# Substitutions in a minibinder against a CheY-like receiver domain

The binder covers the edge of the target's β-sheet, the neighbouring helices and the loops joining them, a surface that mixes exposed backbone, hydrophobic side chains and charges. The target is CheY or a CheY-like receiver domain from Pseudomonadota, and the binder has 66 residues. All structures and effects on binding are computed, not measured.

Target: MHSAESFKVLLVEPSNLLRRTVSLTVRGLGTAEITEAATYQTAQQVCERRGFDGVVVAVEWPQPVNESRGLTLIQQIRMGQSASAAAIPIAVLVESCNAELLGVLRSCGVSRILIKPFRVRDVIDTIDSMRELAGVATAR

Starting binder: MIKWVKVEVNWGGDEFIIYASEEKIEEFLSAVEVLEAYPDKDDENITNVWPRLLGEPALFSIKLIN

Predicted starting complex, target first:
Amino acid sequence: MHSAESFKVLLVEPSNLLRRTVSLTVRGLGTAEITEAATYQTAQQVCERRGFDGVVVAVEWPQPVNESRGLTLIQQIRMGQSASAAAIPIAVLVESCNAELLGVLRSCGVSRILIKPFRVRDVIDTIDSMRELAGVATAR
Amino acid sequence: MIKWVKVEVNWGGDEFIIYASEEKIEEFLSAVEVLEAYPDKDDENITNVWPRLLGEPALFSIKLIN
């Protein structure tokens, strides 16, 4: 997990426009090293091979039974079934949030939620807060 | 005109930071049965909300963040 150079974030968002806009902004600011995944299958494969310091992932609710989606990825990370530390900060992007979803996210250790529509600035602020939670300094 | 909010929700010591439009926060709260709500006298930005979650009352402490 430790890197003197960067905070590594996996961004899982199927919307090309939203995903690219966030990634380009983060890269332009230099606040984190972004790896993009447009599908949950790609995200799972990447998480098996690489460790990340934080994850921003789109979550669908309700999630269809027996389909690997954003919640599945979160659960795999929390259970130690990825190359990332189980306790890394995770933020979710959702279309809506009700009390049931909040309870599920609580059980998965998710503490950052962005409800669409949101501003790109809100994602940037979220990534910055994740760096603070992980204790990784950006200045070296 | 979209009003953007940043909200801290505390649920049993677990902190959530939520970014949303005001409309979406209102939608979230309306999707639960809210039993009581009152502002915290010591901090005007904090409101205790007692929604029903999964058939049980749950305490949320909700704070708008500047």

The binder's second strand pairs with the target's edge strand, hydrogen-bonding to the backbone of target Ser111, Ile113 and Ile115. Each mutant is built on the running best, initially the starting binder.

## 1. E15Y/A20E

On the pairing strand, binder Glu15 grazes target Ser111, and binder Ala20 rests against target Ile115. Predicted binding suffers greatly. No reliable pose emerges; a charge beside hydrophobic Ile115 may be responsible, though the substitutions cannot be separated.

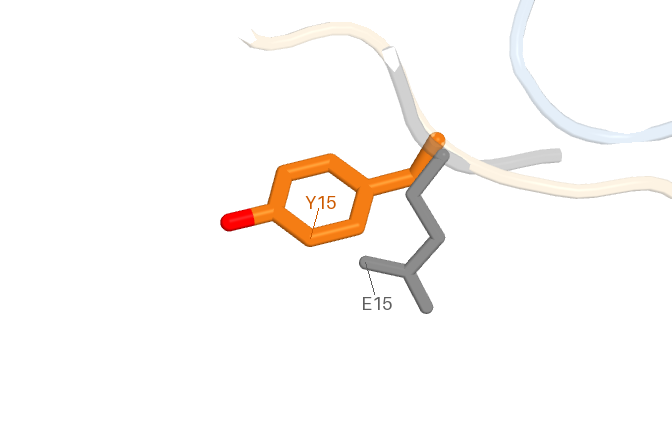
E15Y is overlaid on the earlier pose with no target residue near enough to draw; close-ups show old side chains in gray, new ones in orange and target residues in blue. The close-ups each come from a single predicted structure, whose polar contacts are dashed; a bond that most other predictions lack is treated as absent in the text.

## 2. I18V/S21I

Binder Ile18 lies against target Ile113 and Ile115, while binder Ser21 skims target Pro117. The mutant is predicted to grip far less firmly than the running best. Its placement is uncertain. Valine may fill the hydrophobic contact less well, or isoleucine may crowd the strand's end.

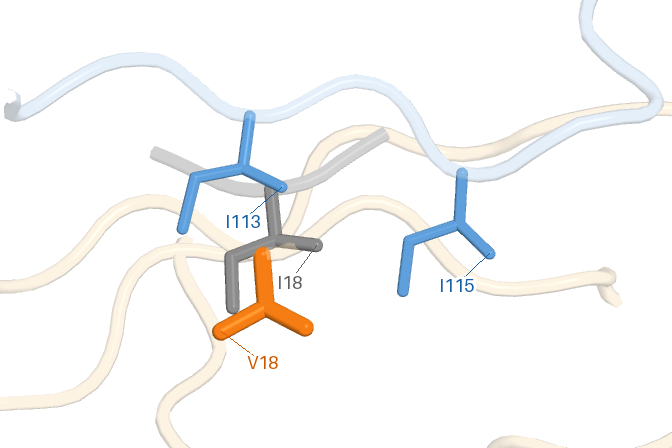
I18V is overlaid on the earlier pose beside target Ile113 and Ile115.

## 3. Y19K/F28L

Binder Tyr19 pairs with the target's backbone and contacts target Leu114 and Asp122; Phe28, on the binder's first helix, meets target Cys97 and Leu102. The mutant appears in prediction to bind much less tightly. It finds no convincing pose. Lysine could complement Asp122 but probably covers Leu114 poorly.

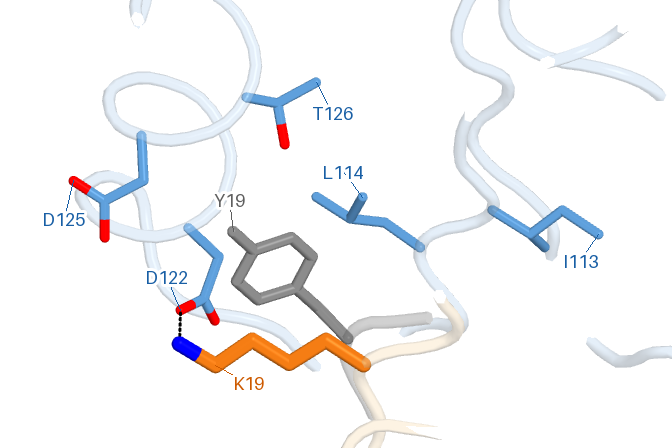
Y19K is shown with target Ile113, Leu114, Asp122, Asp125 and Thr126.

## 4. W11M/F28V

Trp11, on the binder's first strand, covers target Leu102, Gly103 and Arg106, near the contacts of binder Phe28. Modelled binding suffers severely. Met11 retains only Arg106, and Val28 merely brushes target Ile115. Binder Glu27 gains contacts with target Ser96 and Cys97, apparently too little to replace the lost aromatic coverage.

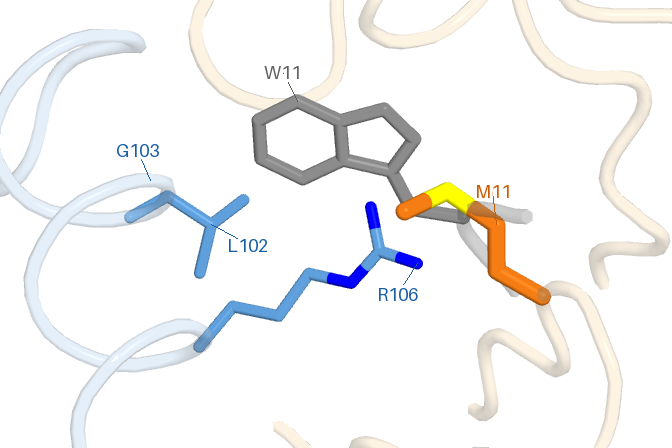
W11M is shown with target Leu102, Gly103 and Arg106.

## 5. F16Y/Y19R

Binder Phe16 nestles among target Leu102, Arg106, Val110 and Ser111, and binder Tyr19 covers target Leu114. The expected grip is far weaker than that of the running best. No dependable pose results. Both substitutions add polarity at largely hydrophobic contacts, and either could be costly.

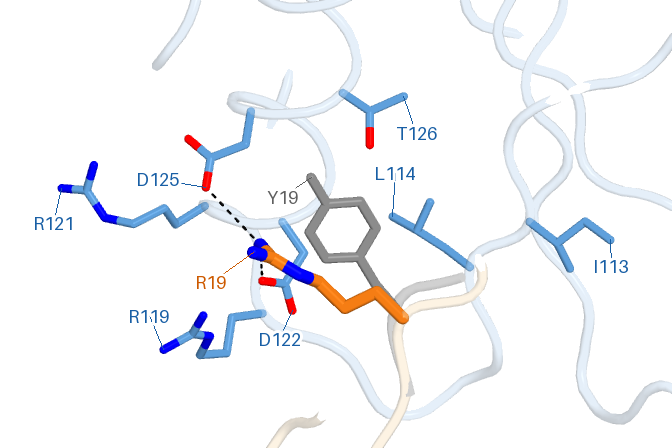
Y19R is shown with nearby target residues, including Leu114, Asp122 and Asp125.

## 6. I18V/L54V

Binder Ile18 contacts target Ile113 and Ile115, whereas loop residue Leu54 of the binder has no lasting contact. The mutant is predicted to bind less tightly. Val18 keeps both partners and Val54 gains none. The contacts leave the decline unexplained, although both side chains are smaller.

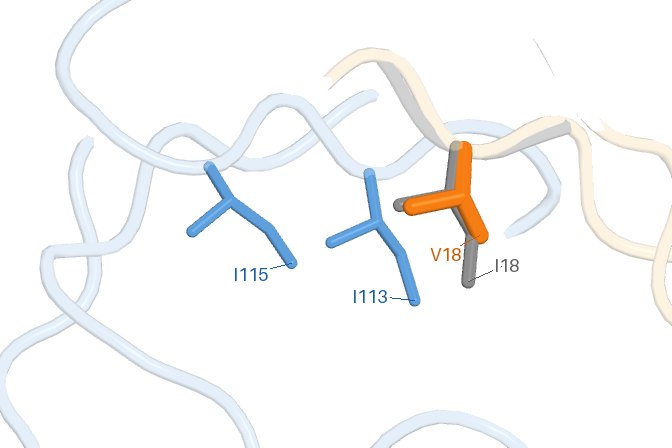
I18V is shown with target Ile113 and Ile115.

## 7. F28K/L53M

Binder Phe28 sits against target Cys97 and Leu102, and Leu53, on the binder's fourth strand, just reaches target Ala99. Predicted binding improves, and both substitutions are carried forward.

Lys28 contacts Cys97 and hydrogen-bonds to its backbone, while Met53 settles onto Ala99. Binder Phe16, Ile18 and Leu54 gain target Ile113, Leu102 and Ala99, respectively. Flexible side chains may allow closer seating, but neither substitution is isolated.

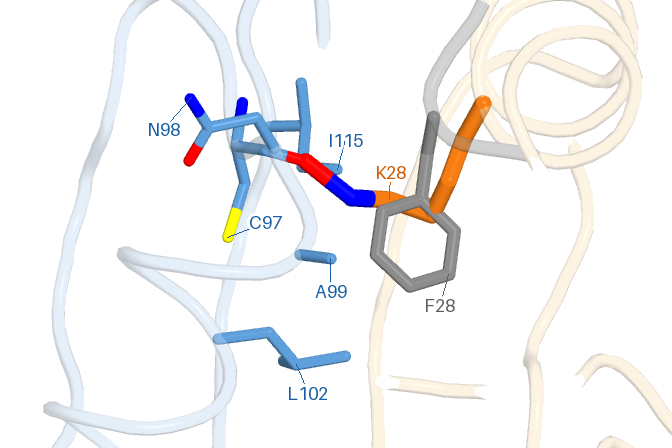
F28K is shown with target Cys97, Asn98, Ala99, Leu102 and Ile115.

## 8. D14V/L54F

Binder Asp14 forms a salt bridge with target Arg106, and binder Leu54 now touches target Ala99. The mutant grips less firmly than the running best in the model. Val14 still touches Arg106 but cannot pair with its charge, a plausible cost. Phe54 extends to target Glu100, while binder Ile18 loses target Leu102.

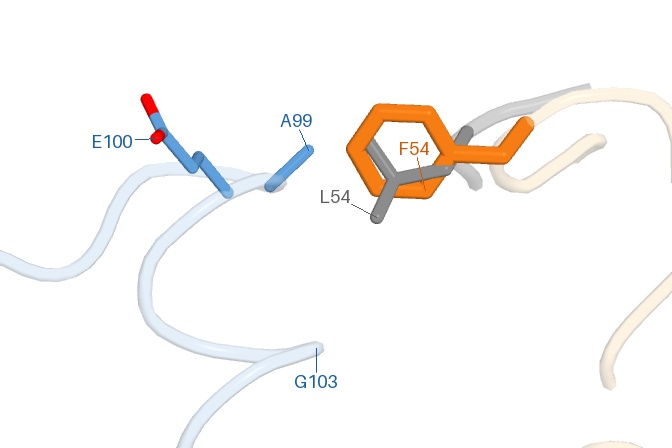
L54F is shown with target Ala99, Glu100 and Gly103.

## 9. Y19F/S30K

Binder Tyr19 lies over target Leu114 and Asp122; Ser30, on the binder's first helix, makes no persistent contact. The mutant is expected to bind more tightly and becomes the running best.

Phe19 preserves the pairing and packing and adds target Arg112, while Lys30 stays clear of the target. The hydroxyl thus seems dispensable, although Lys30 could contribute indirectly. The gain comes despite binder Lys6 approaching the like-charged Arg112 and binder Ile18 losing target Ile113.

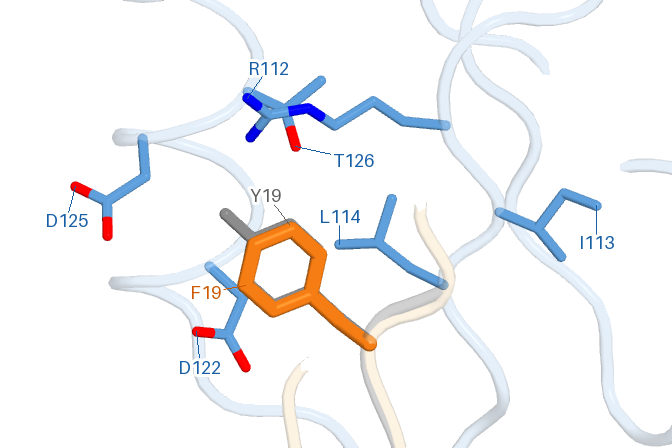
Y19F is shown with nearby target residues, including Arg112, Leu114 and Asp122.

## 10. I17V/F19L

Binder Ile17 and Phe19 both pair with the target's strand and touch target Arg112. Predicted binding is essentially unaffected, and the running best stands. Val17 retains its contacts, and Leu19 keeps target Leu114 and Asp122 but releases Arg112. Binder Lys24 loses hydrogen bonds to the backbone of target Glu95 and Lys116. With the strand pairing intact, smaller hydrophobic residues seem sufficient here.

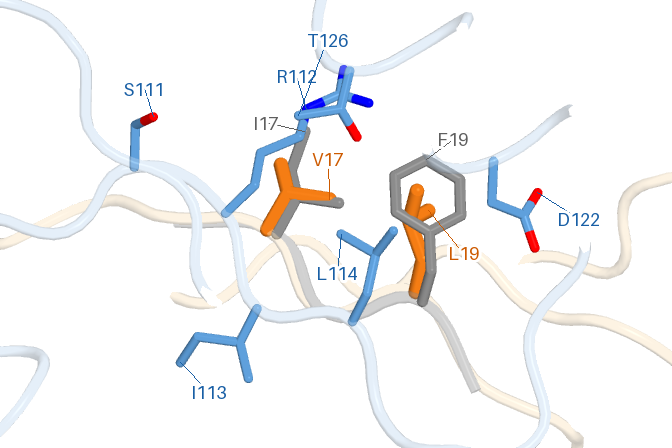
I17V/F19L is shown with nearby target residues, including Ser111, Arg112, Ile113 and Leu114.

## 11. E56N/N66I

Glu56, on the binder's fifth strand, forms a salt bridge with target Arg106, and the binder's terminal Asn66 makes a backbone hydrogen bond to target Arg119. The computed grip is much weaker than that of the running best. Neither replacement holds a stable contact, and binder Phe16 loses target Ile113. Losing polar anchors on both flanks probably loosens the interface.

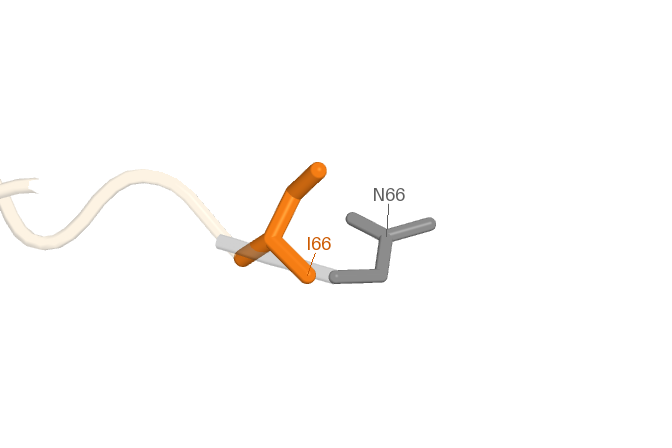
N66I is shown with the old binder overlaid on the new pose and no target residue near enough to draw.

## 12. A20I/F60I

Binder Ala20 abuts target Ile115, and Phe60, on the binder's fifth strand, lightly touches target Leu102. The mutant is modelled to bind far less tightly. Ile20 still meets Ile115, Ile60 makes no regular contact, and binder Phe16 loses target Ile113. Added bulk may displace the strand, or removing Phe60 may disturb the binder's own packing.

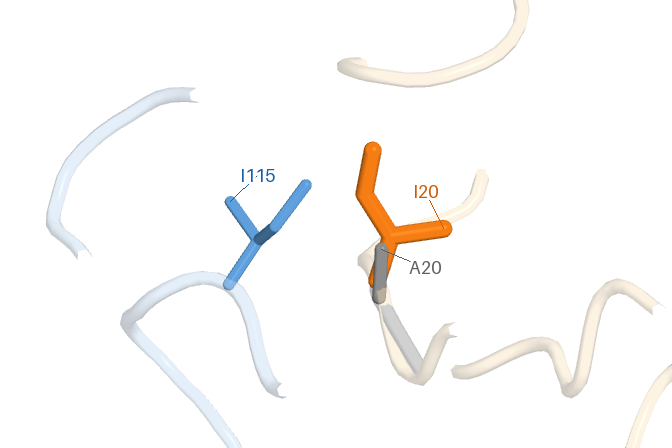
A20I is shown with target Ile115.

## 13. W11K/K28S

Binder Trp11 spans target Leu102, Gly103 and Arg106, and binder Lys28 hydrogen-bonds to target Cys97. Predicted binding suffers heavily. The pose is unresolved. Lysine would replace a broad ring with positive charge beside Arg106, and serine may be too short to reach Cys97.

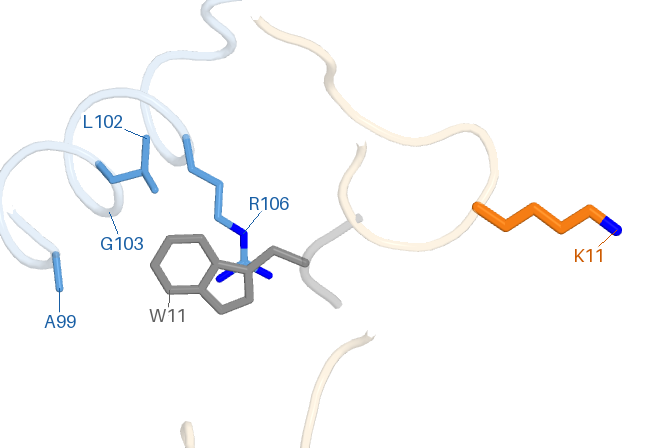
W11K is overlaid on the earlier pose beside target Ala99, Leu102, Gly103 and Arg106.

## 14. E56W/F60Q

Binder Glu56 pairs with target Arg106, and binder Phe60 grazes target Leu102. The mutant is expected to grip far less firmly than the running best. No trustworthy pose is found. Losing the salt bridge and making position 60 polar are both plausible causes.

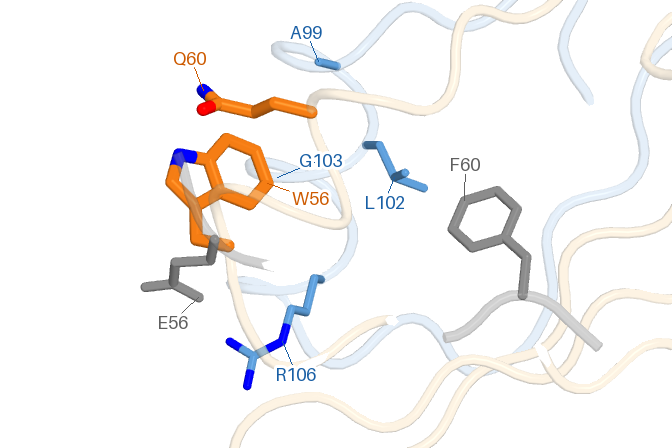
E56W/F60Q is shown with target Ala99, Leu102, Gly103 and Arg106.

## 15. G12Y/F19W

Gly12, in a binder loop, scarcely touches target Arg106; binder Phe19 contacts target Arg112, Leu114 and Asp122. The mutant appears in the model to bind much less tightly. Tyr12 adds no real contact. Trp19 loses Arg112 but reaches target Asp125 and hydrogen-bonds to target Thr126. These contacts do not explain the drop, though either large ring might strain the fit.

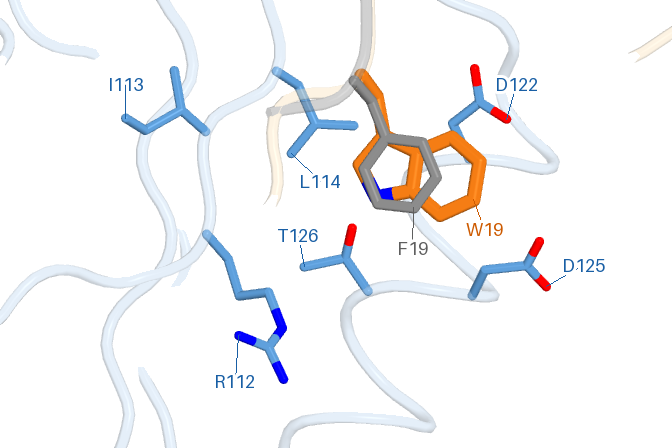
F19W is shown with nearby target residues, including Leu114, Asp122, Asp125 and Thr126.

## 16. G12M/K28F

Binder Gly12 sits at the fringe of target Arg106, and binder Lys28 engages target Cys97. Computed binding improves, and both substitutions are kept.

Met12 lies along Arg106 and makes a backbone hydrogen bond to it, as binder Trp11 loses its own. The restored Phe28 contacts target Cys97 and Asn98. Binder Met53 gains target Leu102, and binder Ile18 trades Leu102 for Ile113. Better hydrophobic coverage is a likely reason, with neither substitution separately credited.

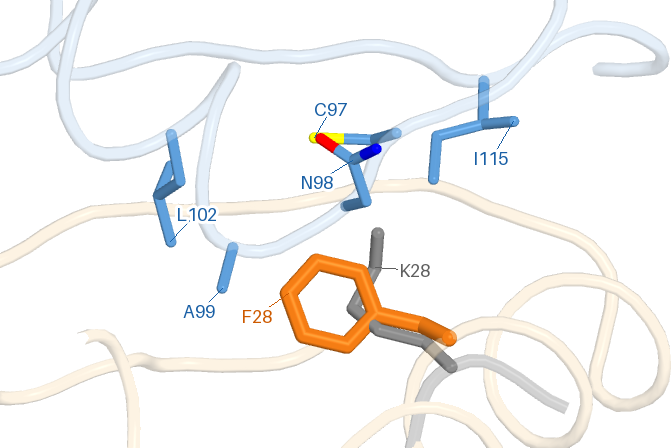
K28F is shown with target Cys97, Asn98, Ala99, Leu102 and Ile115.

## 17. M12Y/E15R

Binder Met12 packs against and hydrogen-bonds to target Arg106, while binder Glu15 brushes target Ser111. The predicted grip is weaker than that of the running best. Tyr12 hardly meets Arg106, Arg15 has no lasting partner, and binder Ile65 loses its hydrogen bond to target Arg119. A rigid ring may follow the arginine less well than methionine does.

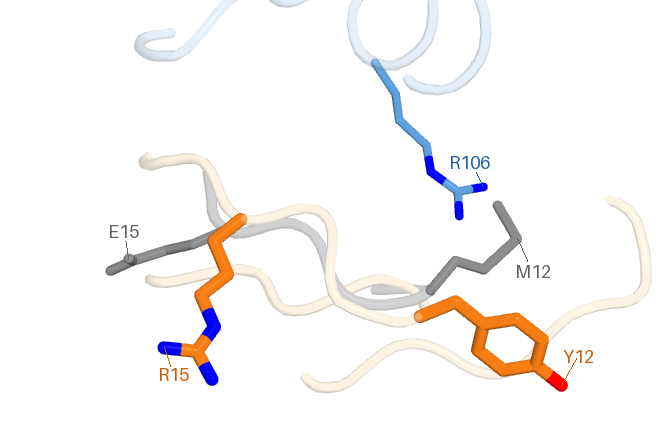
M12Y/E15R is shown with target Arg106.

## 18. F16A/K24Y

Binder Phe16 fills the space among target Leu102, Arg106, Ser111 and Ile113. Lys24, on the binder's first helix, touches target Ile115 and hydrogen-bonds to the backbone of target Glu95. The mutant is predicted to bind far less tightly. Neither new residue maintains contact, suggesting that the binder loses its seat when both anchors go.

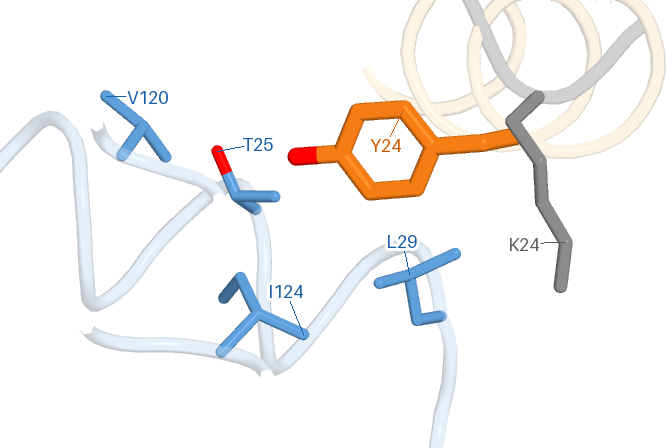
K24Y is shown with the old binder overlaid on the new pose, near target Thr25, Leu29, Val120 and Ile124.

## What the target favors

The overall best is mutant 16, which differs from the start by G12M/Y19F/S30K/L53M. Its interface is confidently modelled, and its predicted binding is far better than that of the starting binder.

Final binder: MIKWVKVEVNWMGDEFIIFASEEKIEEFLKAVEVLEAYPDKDDENITNVWPRMLGEPALFSIKLIN

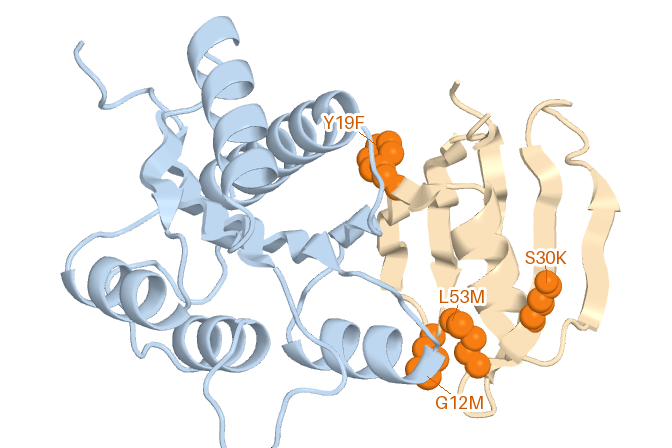
The final complex shows the target in pale blue, the binder in pale orange and side chains that differ from the start as orange spheres.

The predictions favor strand pairing through binder positions 17 and 19, supported by hydrophobic side chains: Phe16 against target Leu102, Ile18 against target Ile113 and Ile115, and a small Ala20. Binder position 19 suits phenylalanine, or leucine alongside Val17, over target Leu114.

Around target Arg106, they favor the binder's broad Trp11, flexible Met12 and acidic Asp14 and Glu56. Binder Met53 covers target Ala99 and Leu102, while phenylalanine or lysine at binder position 28 reaches target Cys97. On the flanks, binder Lys24 bonds to target Glu95, and binder Trp4, never varied, covers target Pro117, Phe118 and Arg119.

Since substitutions come in pairs, individual blame remains tentative. The predictions nevertheless discourage charge or tryptophan at binder position 19, charge or bulk at 20, tyrosine at 12, shrinking Ile18, replacing Trp11, Phe16 or Phe60, and removing the acids that face target Arg106.